The target is HolC, the chi subunit of DNA polymerase III, from Ectothiorhodospiraceae.

Target sequence: MSGQPQPLVRFYVLNRATDPVQRERFACELVAKGLEHGVRHIHIQVHDPQQARRLDTLLWTFRKESFIPHAVQAEAEDEPVVIGDRPEPRPDALLINLAADIPPEWTAFGRVFEVVVQDPEILHTTRSHFRTYQQAGVTPEKHDVR

Starting minibinder: MPKLEDMSERELRMAFNHLRKRPRKAERILRHFSVSVLERLLEEYPDEMSDELRAAIERVIEERR

All structures and binding outcomes here are computed predictions, and none comes from an experiment.

## Variant 1

The E11K/R22P variant is predicted to bind far less strongly than the starting design, our initial running best. In that design, E11 on helix 1 hydrogen-bonds to the backbone of target F67, and loop residue R22 pairs with target D78. The variant cannot be placed reliably. Proline would forfeit the salt bridge and constrain the loop, but either edit could be responsible.

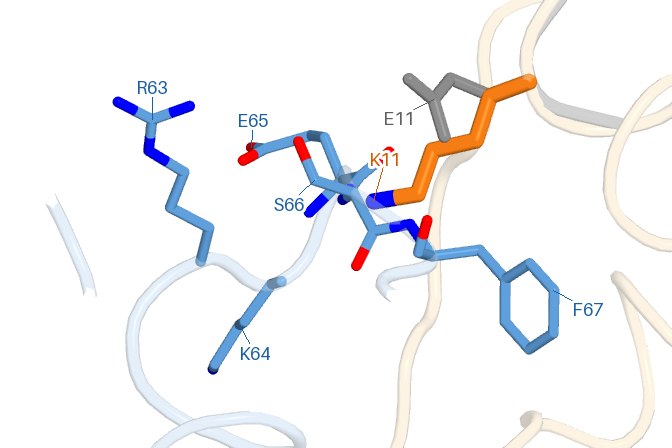
E11K overlaid on the earlier pose near target S66 and F67, with the old side chain gray, the new one orange and target residues blue. These views use one predicted model apiece and draw its polar contacts as dashes; the text counts only contacts that most of the models share.

## Variant 2

For L4M/E11K/R28T/F33Q, predicted binding moves sharply downward. Binder loop residues L4 and F33 both lie against target F67, with L4 also reaching W60 and K64, while binder R28 pairs with target E75. No dependable pose emerges after the edits. Disturbing the nonpolar cover over F67 is a plausible cause, though E11K is present again too.

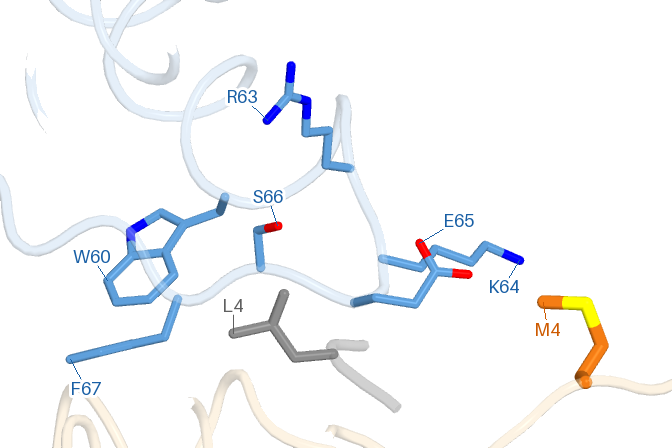
L4M overlaid on the earlier pose, beside target W60, K64 and F67.

## Variant 3

The binder is altered by M7L/E11Q/H18Y/R28Y, and its modelled grip tightens. This becomes the running best, with all four edits carried forward.

On helix 1, Y18 keeps histidine's packing against target F67 and P69, and adds hydrogen bonds to target E79 and the H70 backbone. Tyrosine seems to suit a spot where nonpolar surface meets polar groups. On helix 2, Y28 trades the salt bridge with target E75 for a hydrogen bond to D56. Loop residue L7 settles against target E65 and S66, where methionine only grazed the surface.

Binder Q11 rests on target S66, giving up the bond to the F67 backbone. Elsewhere, binder M14 gains packing on target F67 and P69, while binder L4 slips off F67. No single edit can take the credit.

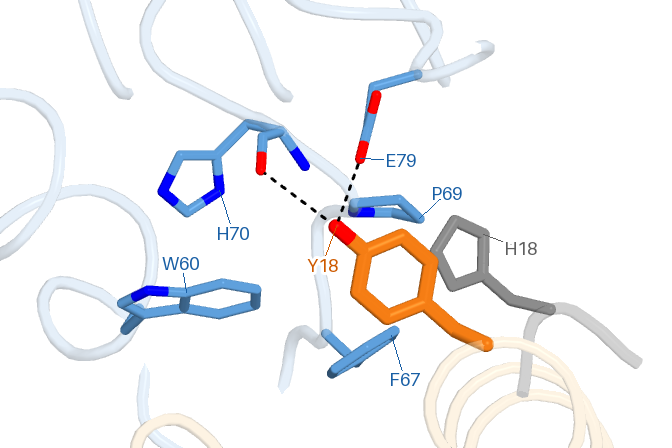
H18Y among target W60, F67, P69, H70 and E79.

## Variant 4

With E5H/D6W/R22N/Y28R, predicted binding suffers badly. Binder H5 keeps the backbone hydrogen bond to target K64 but loses the packing, and W6 hardly engages. Binder R28 regains target E75 at the expense of D56. I suspect N22 most, since a short neutral amide cannot replace arginine's salt bridges to target D78 and E79, although binder L7 and M14 lose packing as well.

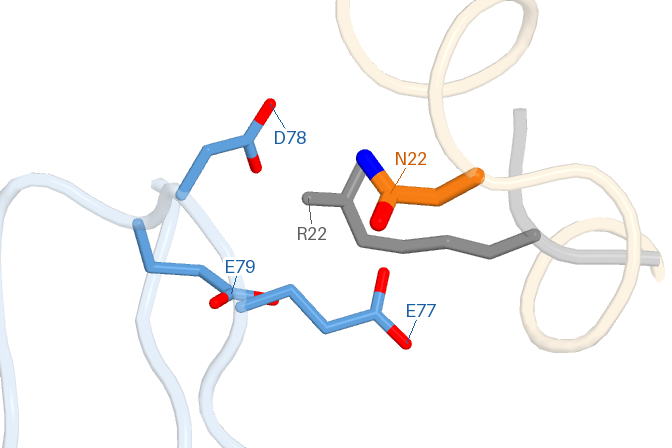
R22N beside target E77, D78 and E79.

## Variant 5

The binder with L4Q/H32F is a much weaker predicted hit than the running best. Beforehand, its L4 touches target K64, and H32 on helix 2 lies against target W60 and T61. The new pose is too uncertain to interpret, so contacts cannot separate the edits.

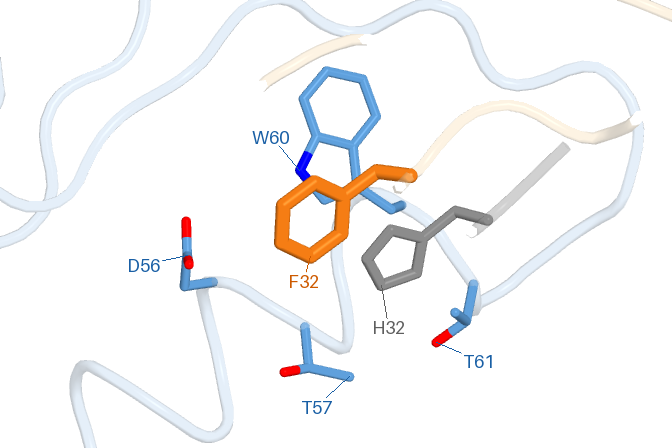
H32F near target D56, T57, W60 and T61.

## Variant 6

It seems from the prediction that L4Q/D6N/R10E/Y28R binds less strongly than the running best. Binder Q4 exchanges packing on target K64 for hydrogen bonds to the W60 and S66 backbones, and binder R28 forms salt bridges with target D56 and E75. Binder positions 6 and 10 contribute little contact before or after. The new polar bonds may not repay the cost of stripping water from these groups and losing leucine's packing.

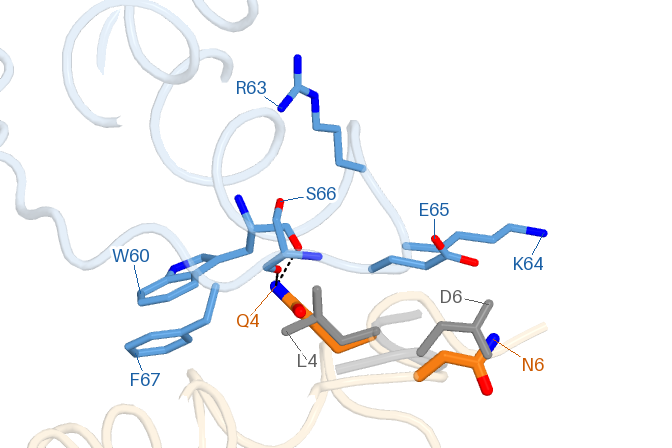
L4Q and D6N near target W60, K64, E65 and S66.

## Variant 7

For P2H/D6Y/A15Q/K21N, the computed direction is steeply downward. In the running best, P2 rests on target T61 and A15 on target F67, while D6 and K21 are peripheral. The variant has no trustworthy pose. Glutamine may crowd the place where helix 1 meets F67, but that edit is not isolated.

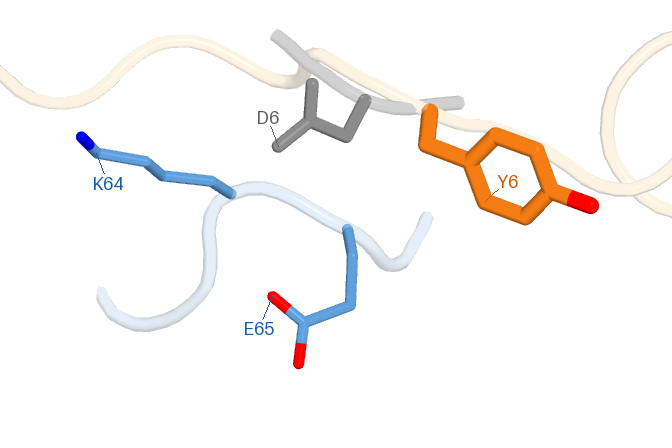
D6Y beside target K64 and E65.

## Variant 8

Altering the binder by L4V/A15Q/Y18F/Y28R greatly loosens its predicted grip. With no reliable placement, we have only chemistry to go on. Binder F18 lacks the hydroxyl that lets tyrosine bond to target H70 and E79, and Q15 again puts bulk where alanine meets target F67. The edits at binder positions 4 and 28 may add to the loss.

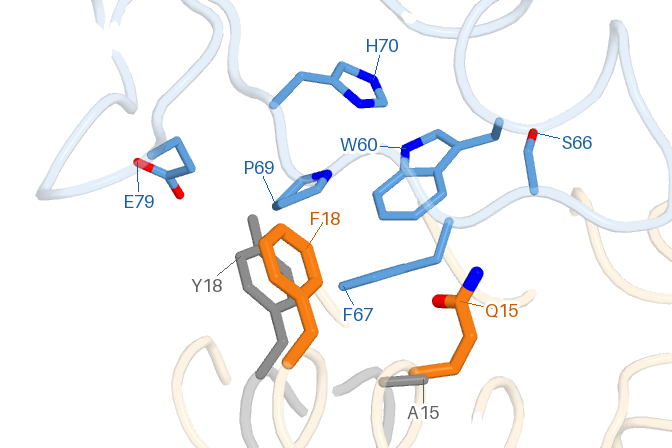
Y18F and A15Q near target F67, P69, H70 and E79.

## Variant 9

As for I29K/F33R, modelled binding suffers heavily. Binder I29, on helix 2, normally sits against target W60, and binder F33 against target F67. No convincing complex results. The likely trouble is that both edits bring charge to aromatic surfaces previously covered by hydrophobic side chains.

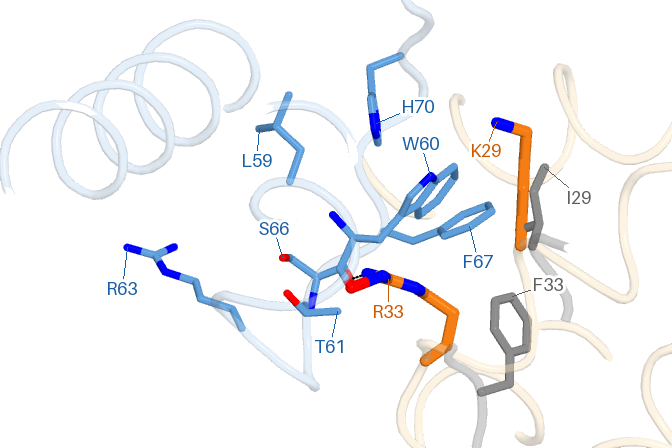
F33R and I29K around target W60 and F67.

## Variant 10

The binder with E5T/A15Y is expected to be far weaker than the running best. Its pose is unresolved. Binder E5 packs against target K64 and bonds to it backbone to backbone, a bond threonine could in principle keep. Tyrosine at binder position 15 looks harder to accommodate, since even alanine already reaches target F67.

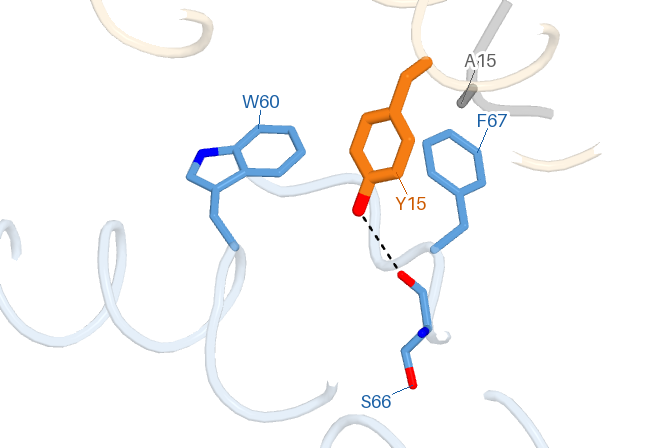
A15Y beside target W60, S66 and F67.

## Variant 11

The L4E/K21Q variant appears, by computation, to bind much less strongly than the running best. Binder E4 still lies against target K64 and even adds a salt bridge, but neighbouring E5 loses both its packing and its backbone bond to that lysine. Binder Q21 gives up only a glancing contact with target D78. I infer that the new charge pair is a poor exchange for a well-seated loop.

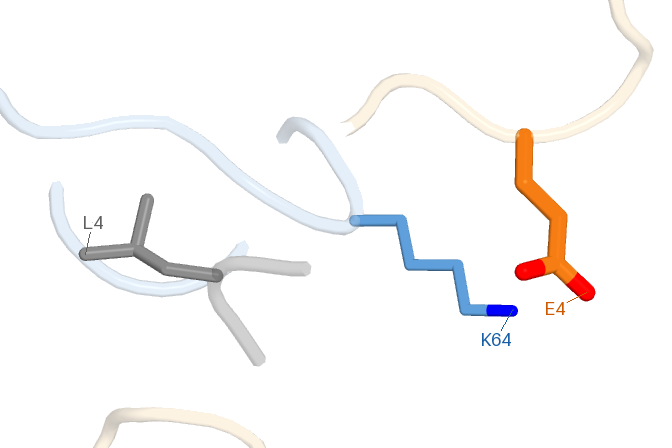
L4E beside target K64, with the old binder overlaid on the new pose.

## Variant 12

With L4A/L7M, predicted binding heads a long way down. Binder A4 no longer packs against target K64, and binder M7 shifts from target E65 and S66 to F67. Binder E5 again loses its hold on K64, suggesting that leucine at position 4 helps seat the adjoining backbone, though the reversal at position 7 may contribute.

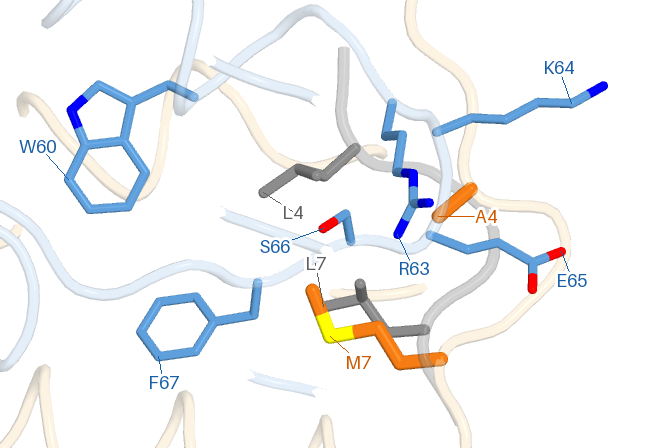
L7M and L4A near target K64, E65, S66 and F67.

## Variant 13

The binder is altered by K25R/H32F, and its predicted grip tightens. Both helix 2 edits are carried forward in the new running best.

Binder K25 paired with target E75; R25 keeps that bridge, packs against E75 and also reaches E79. Arginine's broad charged group seems well suited to these clustered carboxylates. Binder F32 retains histidine's contacts with target W60 and T61 and extends to T57, while binder L4 regains target F67.

The gain cannot be divided between the edits. Still, H32F is evidently tolerated here, which turns suspicion in variant 5 toward L4Q or the combination.

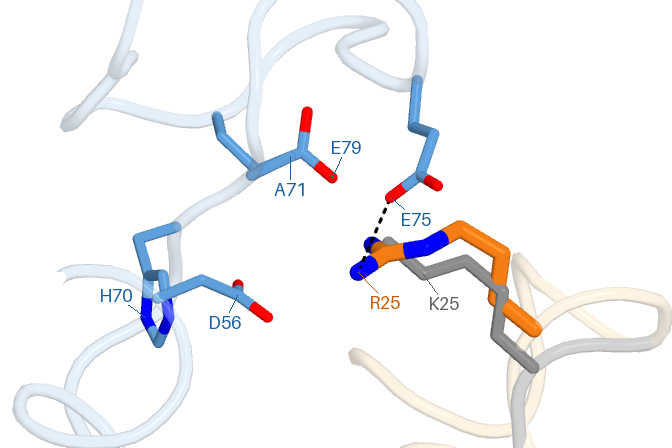
K25R near target H70, A71, E75 and E79.

## Variant 14

Under L4F/A15S/R22E/R25Q, computed binding suffers severely. There is no credible pose to inspect, but the charges look unfavorable. Binder R22 and R25 engaged target E75, D78 and E79 between them, and one is now acidic and the other neutral. The binder's larger F4 and more polar S15 could also disturb packing around target F67.

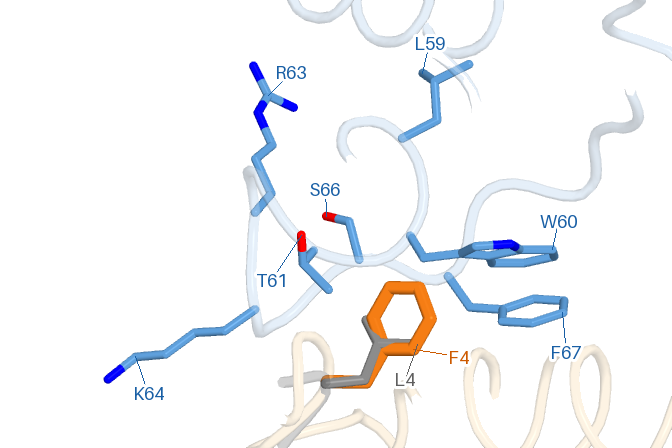
L4F overlaid on the earlier pose, near target W60, K64 and F67.

## Variant 15

The binder with L4Q/M14K is a weaker predicted hit than the running best. Its L4 nestled against target W60, K64 and F67, whereas Q4 only brushes K64. On helix 1, K14 preserves methionine's packing on target F67 and P69, presumably through its aliphatic stem. The contacts therefore point to the missing leucine.

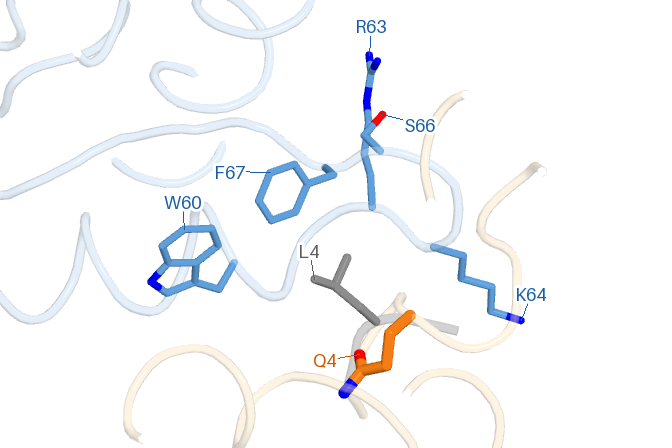
L4Q beside target W60, K64 and F67.

## Variant 16

The M14K/S36N variant is predicted to bind about as strongly as the running best, and neither edit is kept. Binder K14 again lies on target F67 and P69, adding a hydrogen bond to the F67 backbone, while binder L4 loses its F67 contact. Position 36, on helix 3, makes no lasting contact either way. Lysine thus appears tolerable at position 14, strengthening the case against L4Q in variant 15.

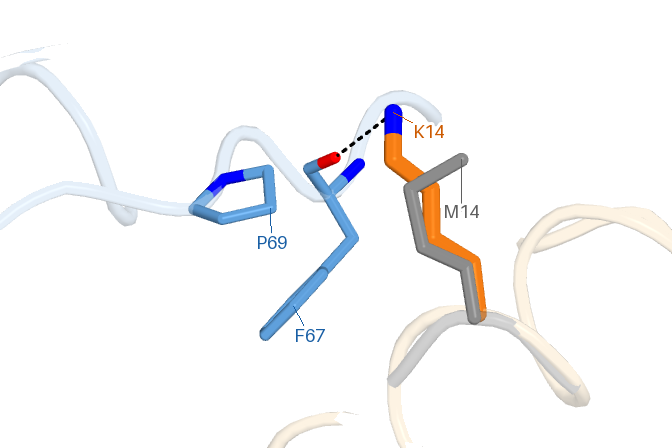
M14K against target F67 and P69.

## What the target wants

The best design overall is variant 13, carrying M7L/E11Q/H18Y/K25R/R28Y/H32F. It is predicted to bind far better than the start, with a confidently modelled interface.

Final sequence: MPKLEDLSERQLRMAFNYLRKRPRRAEYILRFFSVSVLERLLEEYPDEMSDELRAAIERVIEERR

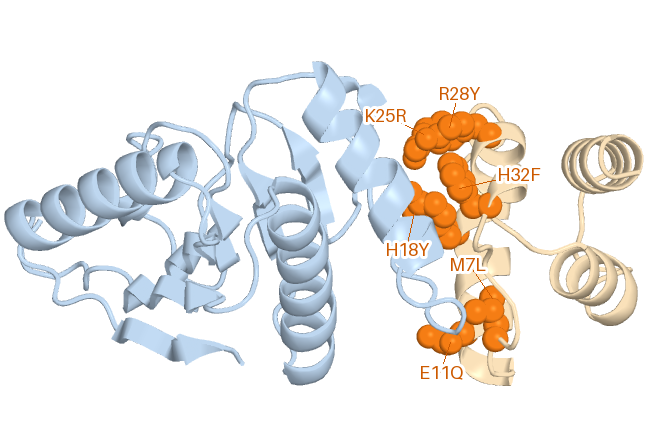
The final complex, with the target pale blue, the binder pale orange and side chains that differ from the start as orange spheres.

The predictions favor hydrophobic cover over target W60, F67 and P69, supplied by binder L4, L7, M14, A15, I29, F32 and F33. Leucine looks preferable at position 4, beside the backbone bond from binder E5 to target K64. Every variant replacing it fares worse, though always with other edits present. Position 15 seems best kept as alanine, while position 14 accepts lysine's long chain.

Around that core, they favor tyrosines that reach polar partners: binder Y18 bonds to target H70 and E79, and binder Y28 to target R53 and D56. The target's acidic E75, D78 and E79 are best met by arginines at binder positions 22 and 25.

The predictions argue against removing those positive charges, introducing charge at binder positions 29 and 33, or trading the N-terminal loop's packing for extra polar bonds.